# Designing a minibinder for a FeoA-like domain

The binder covers a small patch of strands, with helical residues alongside, on a ferrous iron transporter FeoA-like domain-containing protein from Bdellovibrionales. All structures and binding effects here are model predictions, so experiments might show something different.

Target sequence: MESVENPDQTLADMPIGAVSQIQKLSGDMELNRRLREIGFYEGAIIKVQGRMPFHGPMVIELDSCSLALRLGEAQQLIVRRCP

Starting binder, 85 residues: MSEEEFLELYLSDFKEFLALVILLFKKGKLKNVIQVLPDGGGIILIRFNKDKNEVEVIILSDGKTRIARESFSKFKELVEEEEEE

Structure prediction before any mutation:
């Protein structure tokens, strides 16, 4: 079975339940630093746990931790959906 | 600045997030502390105490820790107001 690499997308584009790997933190340095401090770094595996409709906030799970992100913040995380 | 005033400064950006967090918690999908990154820096932690039916909000900012506790019913009331059809 051939492995097909999915394209890079923003986290804001991921549907509920999607499991993705962080490829790049494209926000400003302060946001990126804060994200890395709580475990959201390049290579981390995350899951979209839920979101409000109409471009509302998202809750993202990493291991046993959860992080709530606004749309603008989620747009600055570049991810690749895991197969 | 009082704890209530601090939370109100933040809550205008946070109401839809609180609605989502409460809904996922009620569905049994959130069992851990939920972290939020406020605009001014620091970290907000939301913890649910099912035994007391309370939401505990822990605010870590500017080297200070502030804790606000509210009944789950009060937070549910806020959520329902924001989710009005």
């Amino acid at each position: 079975m051939e492995s097909v690499e999915n394209p890079d997308q923003t986290l804001a584009d991921m549907p509920i339940g999607a499991v993705s790997q962080i490829q790049k933190l494209s926000g400003d340095m302060e946001l990126n630093r804060r994200l890395r401090e709580i475990g959201f770094y390049e290579g981390a595996i995350i899951k979209v746990q839920g979101r409000m409709p109409f471009h509302g906030p998202m809750v993202i799970e990493l291991d046993s931790c959860s992080l709530a992100l606004r749309l603008g913040e989620a747009q600055q995380l570049i991810v690749r959906r895991c197969p | 600045m009082s704890e209530e005033e601090f939370l109100e400064l933040y809550l205008s950006d946070f109401k839809e997030f609180l609605a989502l967090v409460i809904l996922l918690f009620k569905k049994g999908k959130l069992k851990n502390v939920i972290q939020v990154l406020p605009d001014g820096g620091g970290i907000i932690l939301i913890r649910f105490n099912k035994d007391k039916n309370e939401v505990e909000v822990i605010i870590l900012s500017d080297g200070k820790t502030r804790i606000a506790r509210e009944s789950f019913s009060k937070f549910k009331e806020l959520v329902e107001e924001e989710e009005e059809e």

At the start, the binder's helix 2 lays F17, L20 and L24 across target residues including P57, M52 and V59. Its strand 1 pairs with the target's backbone at S66 and A68, and the following loop reaches the target's R34 and R70.

Each variant is compared with the baseline, the best design so far. Mutated positions always belong to the binder.

## Strand 1 and the loop after it

What does V to L at position 36, in strand 1, do? It is predicted to impair binding. The valine only grazes the target's L67 and A68, and with leucine the binder has no reliable placement. The longer side chain may fit poorly in this setting.

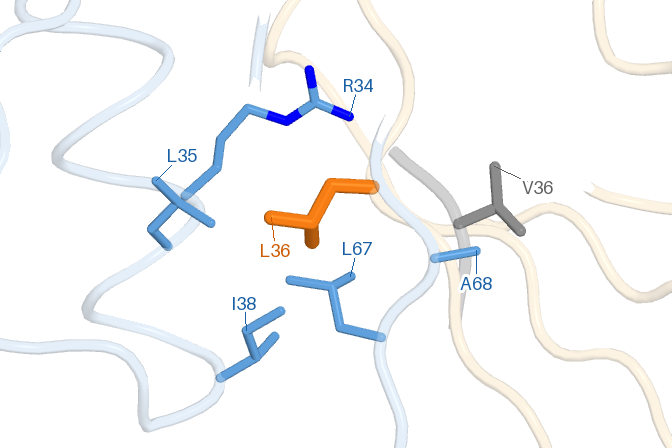
V to L at position 36, overlaid on the earlier pose near target L35, I38, L67 and A68, with the old side chain gray, the new one orange and target residues blue. These views use one predicted model apiece and draw its polar contacts as dashes; some don't hold up in repeat predictions, and the text doesn't count them.

How does G to L at loop position 40 fare? The predicted effect is positive, and this variant becomes the baseline. Neither residue holds a target contact, and the binder's L37 loses its backbone hydrogen bond to target R70, so the contacts do not explain the gain. Replacing a flexible glycine may restrict the loop's shape.

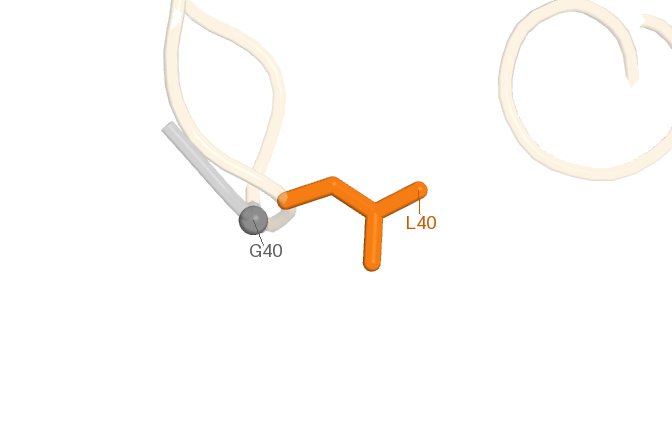
G to L at position 40, with no target residue close enough to draw.

What if V to I at position 21, in helix 2, accompanies V to L at position 36? The expected effect is roughly neutral, and the baseline stays. Position 21 makes no lasting contact, while the binder's L36 now rests against target A68. Leucine is therefore tolerated in this combination.

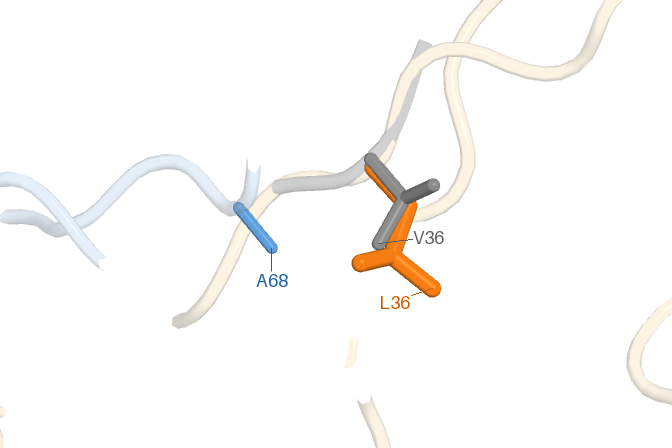
V to L at position 36, beside target A68.

And Q to I at position 35, in strand 1? This is expected to hurt badly. The glutamine lies against the target's I38 and L67 while its backbone bonds to S66 and A68. With isoleucine the pose becomes uncertain; perhaps branching next to the backbone disturbs this particular strand pairing.

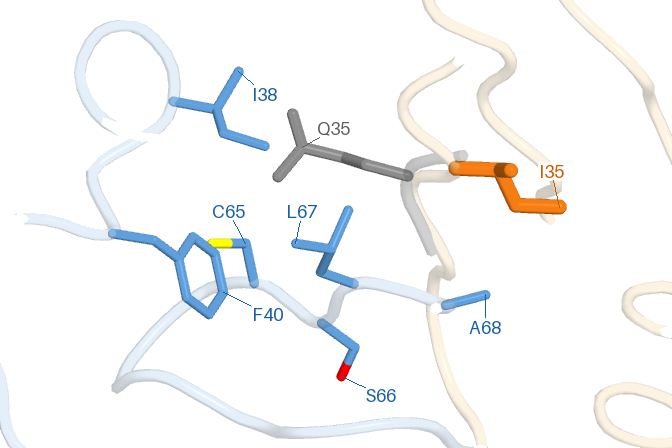
Q to I at position 35, overlaid on the earlier pose near target I38, S66, L67 and A68.

What comes of L to F at loop position 37? The variant is inferior by the score. Like leucine, phenylalanine meets the target's R34, L35 and L67, but it trades I38 for L31. The binder also loses backbone hydrogen bonds from V33 to target S66 and from P38 to target R34, along with its contact at target S64. The bulkier ring may push its neighbors out of alignment.

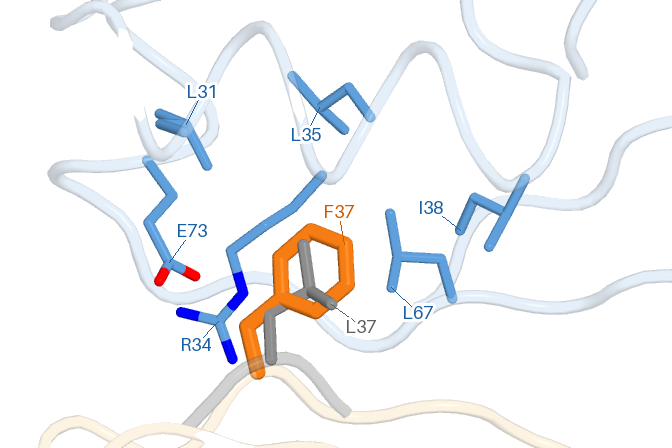
L to F at position 37, among target L31, R34, L35, I38 and L67.

## Helix 2 and the surrounding loops

How do L to I at position 23, in helix 2, and E to D at position 85, the chain's end, perform? Together they are predicted to impair binding. The binder's L23 only brushes target M52, E85 has no settled partner, and the variant's pose is unclear. Isoleucine suits helices less well than leucine, though neither mutation is tested separately.

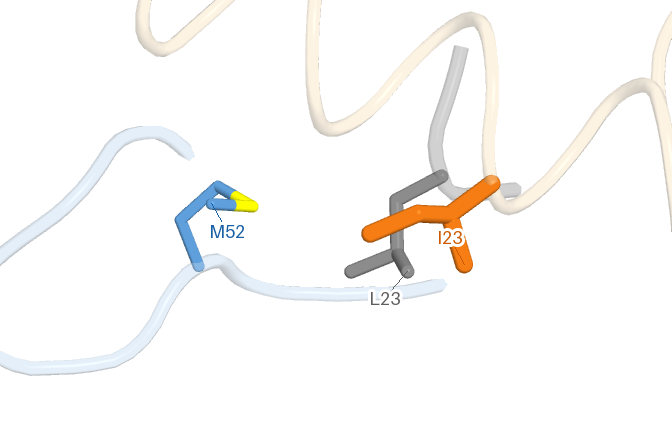
L to I at position 23, beside target M52.

What about L to I at loop position 30 with E to L at position 85? The predicted effect is strongly negative. Neither original residue holds on to the target, yet the variant cannot be placed with confidence. No direct contact accounts for this.

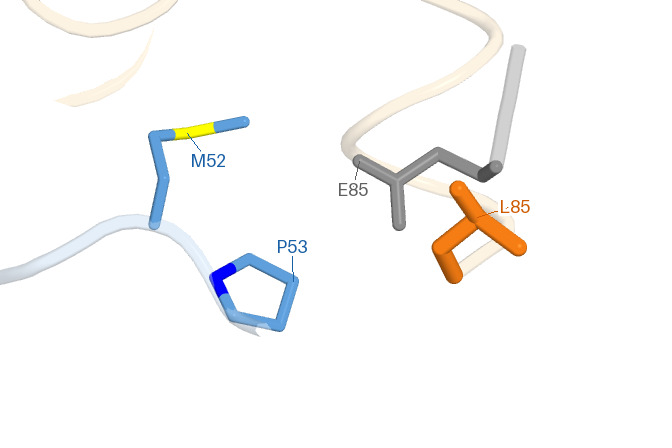
E to L at position 85, overlaid on the earlier pose near target M52 and P53.

What follows from E to F at position 16 and F to L at position 17, both in helix 2? The pair is expected to hurt greatly. In the baseline, E16 skims target P57, while F17 covers P57, A68, L69 and R70. The variant has no dependable pose. Shrinking that ring, or removing an acid near the target's arginine, could be responsible.

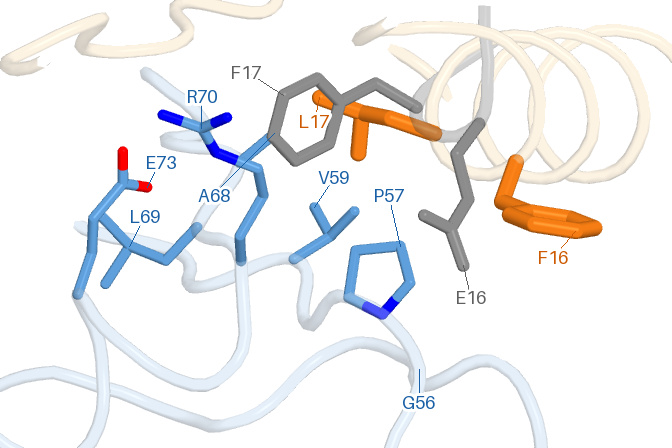
E to F at position 16 and F to L at position 17, near target P57, A68, L69 and R70.

How does F to H at position 14, in the loop before helix 2, compare? It is far inferior by the score. The phenylalanine has no persistent target contact, but with histidine the docking becomes doubtful. The effect may be indirect, through the shape of this loop.

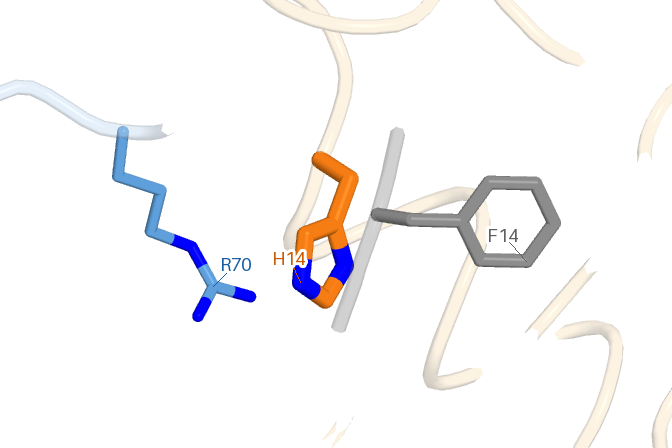
F to H at position 14, near target R70.

## The strand edge and the surface around target R70

What happens with L to F at position 30 and Q to W at position 35? Predicted binding is sharply impaired. The binder's L30 has no regular partner, whereas Q35 anchors the pairing with target S66 and A68. No convincing pose remains. Tryptophan may crowd the target's I38 and L67, although either mutation could contribute.

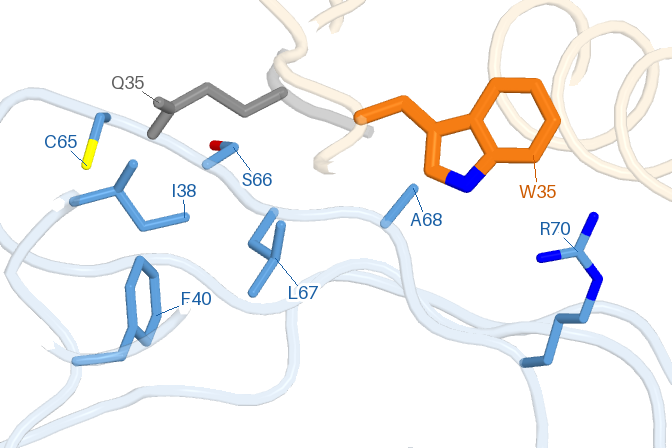
Q to W at position 35, overlaid on the earlier pose near target I38, S66, L67 and A68.

And D to E at loop position 13 with V to A at position 33, in strand 1? The predicted effect is very negative. The binder's D13 forms a salt bridge and a backbone hydrogen bond with target R70, and V33 pairs with S66. The variant's placement is unresolved. Glutamate keeps the charge but changes its reach, while alanine favors strands less than valine; either might matter.

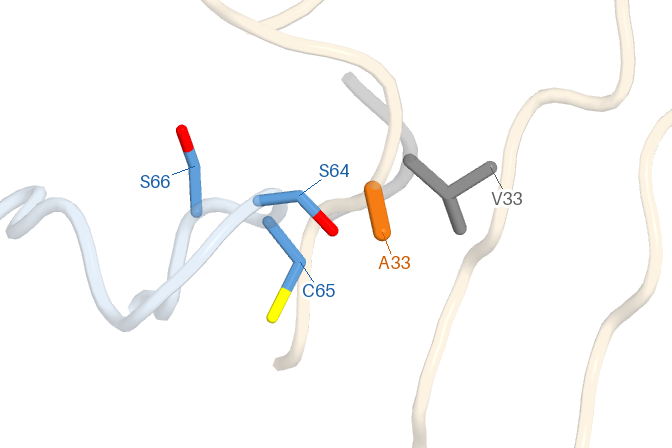
V to A at position 33, beside target S64, C65 and S66.

What results from F to Q at position 17, V to A at position 33 and E to A at position 84? The combination is expected to hurt. It removes the ring covering target P57 and A68 and trims the residue paired with S66, while E84 has no stable contact to lose. With the pose uncertain, the cause cannot be singled out.

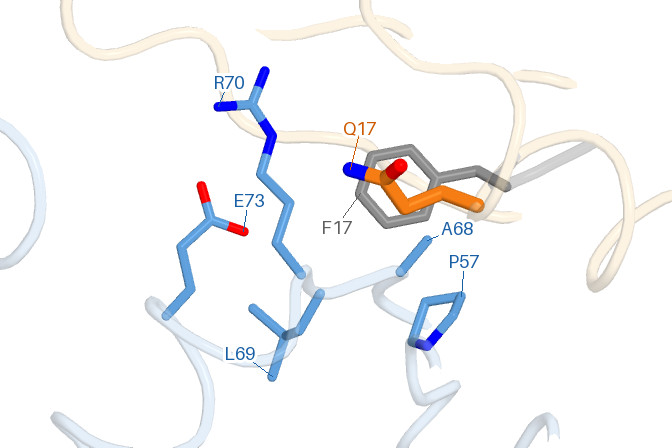
F to Q at position 17, near target P57, A68, L69 and R70.

How do F to H at position 14, E to D at position 16 and F to Q at position 17 work together? They are predicted to improve binding, and all three enter the baseline. The binder's Q17 still lies against target P57, L69 and R70, and adds hydrogen bonds to R70 and the backbone of A68. Its H14 lightly touches R70, and D16 skims P57 as E16 does.

Glutamine's amide plausibly suits a site that offers both packing and polar partners. Still, H14 alone and Q17 in other company appear in losing variants, so the credit belongs to the combination.

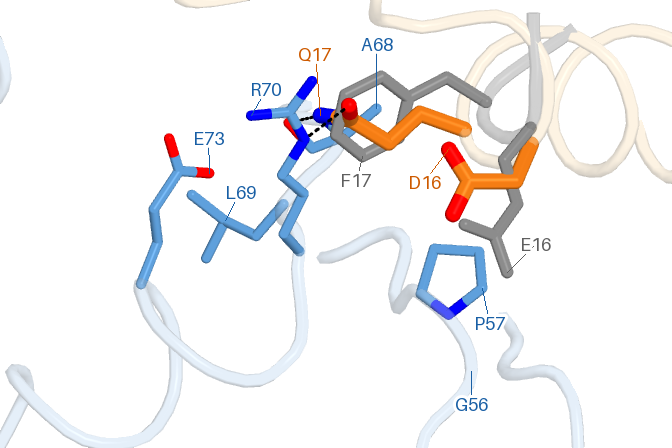
E to D at position 16 and F to Q at position 17, near target P57, A68, L69 and R70.

## Strand 1 and the periphery

What does V to L at position 36 do alongside D to K at loop position 51? The pair is expected to help, and both mutations are carried forward. Leucine sits against target A68, which valine only grazes, and position 51 stays clear of the target. The same contact appears in the earlier neutral variant, so it may not explain the gain.

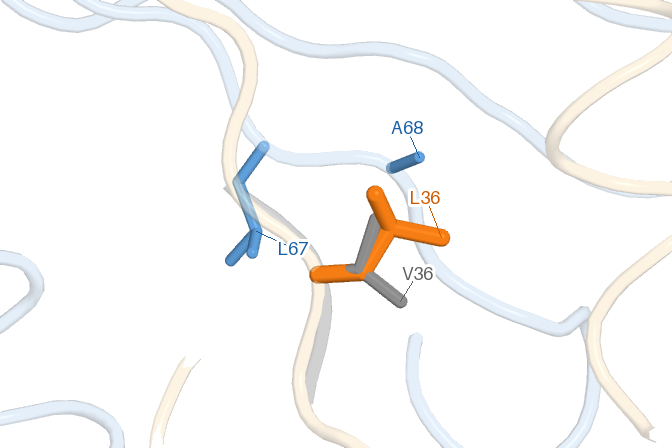
V to L at position 36, near target L67 and A68.

What about E to R at position 8, in helix 1, with L to F at position 18 and V to I at position 21, in helix 2? The variant is much inferior by the score. Positions 8 and 18 make no lasting target contact, and position 21 keeps its light touch on A68 but leaves V59.

The whole pose moves. The binder's V33 gains packing on target S66, L67 and A68, but D13 and Q17 lose hydrogen bonds to R70, and Q17 leaves L69. Larger side chains may be repositioning helix 2.

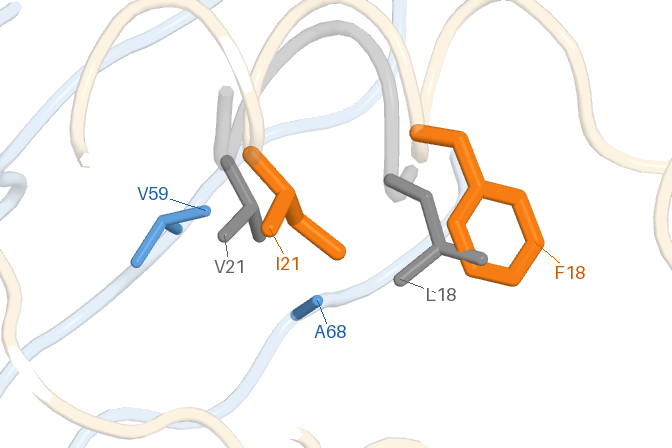
L to F at position 18 and V to I at position 21, near target V59 and A68.

How do L to I at position 30 and V to A at position 33 fare? They are predicted to impair binding severely. In this baseline, L30 brushes the target's Q49, V59 and S66, and V33 pairs with S66. The variant finds no trustworthy pose, possibly because the entry into strand 1 is disturbed.

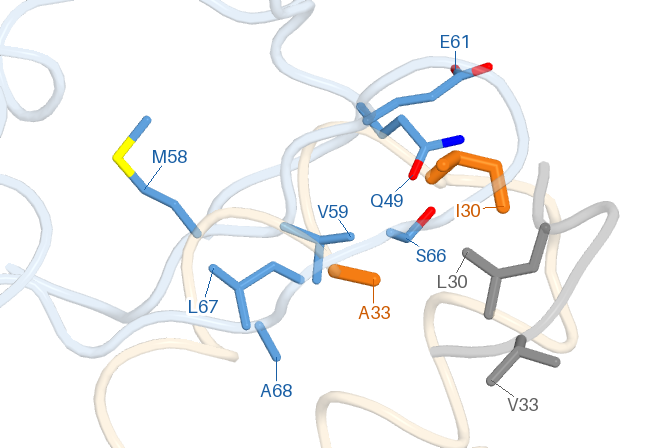
L to I at position 30 and V to A at position 33, overlaid on the earlier pose near target Q49, V59 and S66.

What comes of Q to I at position 35 with E to V at position 70, in strand 4? The predicted effect is positive, and this becomes the baseline. Isoleucine only skims target A68, giving up glutamine's packing and backbone bonds, while binder position 70 stays off the target.

The binder's I34 now pairs with target S66 and A68, which suggests that the strand has slid by one residue. Its V33 swaps a backbone bond for packing on target S66 and L67, and L36 moves from A68 to L35 and L67. Its D16 leaves target P57 for a salt bridge with R70. The new alignment may explain why isoleucine is accepted here, though the two mutations' contributions cannot be separated.

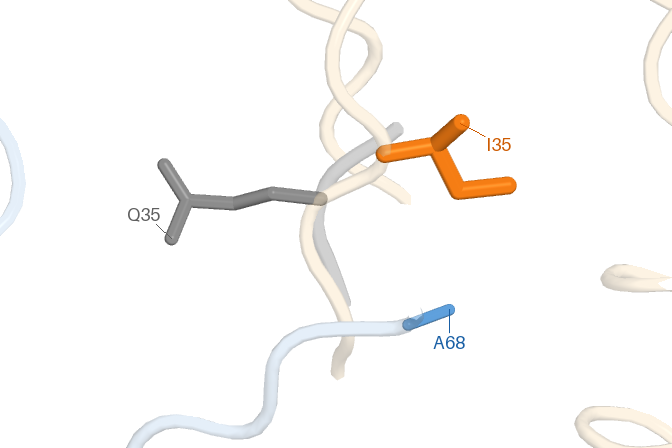
Q to I at position 35, with the old binder overlaid on the new pose near target A68.

And L to V at position 36 with L to A at position 40? Predicted binding changes little, so the baseline stands. Position 36 exchanges the target's L35 and L67 for L31 and R34, and A40 lightly meets E30 and R34. The new contacts may offset those lost.

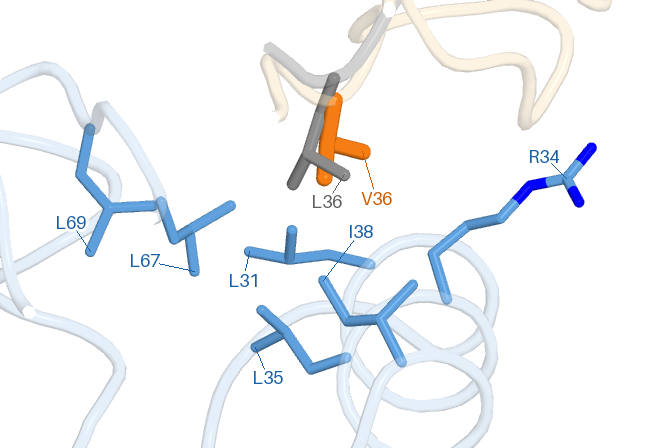
L to V at position 36, among target L31, R34, L35 and L67.

What do N to Q at position 32 in strand 1, F to M at position 72 in helix 3 and E to A at position 82 do? They are about even with the baseline by the score, and are not kept. Position 32 still brushes target S64 and S66 but leaves C65; the other two stay out of contact. The binder's H14 gains a hydrogen bond to target R70, while D16 trades its salt bridge for contact with P57, perhaps an even exchange.

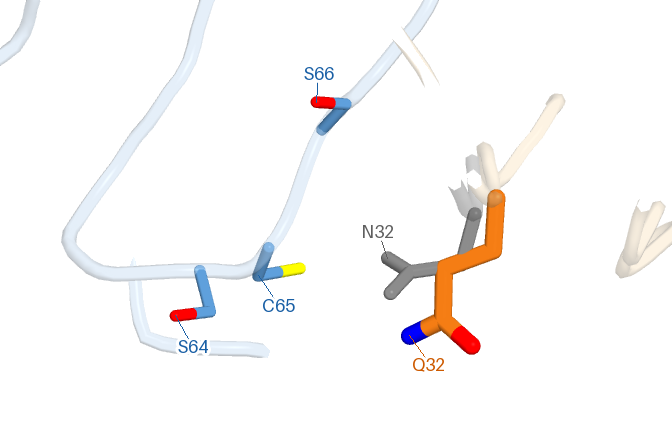
N to Q at position 32, beside target S64, C65 and S66.

## The interface as a whole

The best design carries H14, D16, Q17, I35, L36, L40, K51 and V70. It is far superior to the start by the score, and its interface is predicted with confidence.

Final sequence: MSEEEFLELYLSDHKDQLALVILLFKKGKLKNVIILLPDLGGIILIRFNKKKNEVEVIILSDGKTRIARVSFSKFKELVEEEEEE

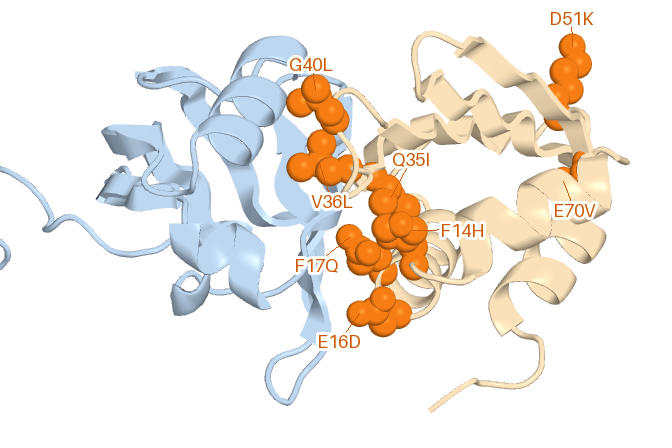
The final complex, with the target pale blue, the binder pale orange and side chains that differ from the start as orange spheres.

The predictions favor a nonpolar helix face, with the binder's L20 and L24 covering the target around G50, M52 and V59, although neither leucine is varied here. Around target R70 they favor polar partners: the backbone of binder D13, an acid at position 16 and glutamine at position 17, introduced together with H14.

Along the target's strand, they favor backbone pairing with S66 and A68, supplied by binder I34. Medium-sized aliphatic side chains at binder positions 33, 34 and 36 cover target L67 and its neighbors, while the backbone of binder K29 bonds to target Q49.

The predictions disfavor aromatic bulk at binder positions 35 and 37 in the settings tried. Every variant with alanine at position 33 or a replacement for L30 also loses, though always alongside other mutations. Finally, they favor judging mutations in context, since H14, Q17, I35 and L36 each appear in both losing and winning variants.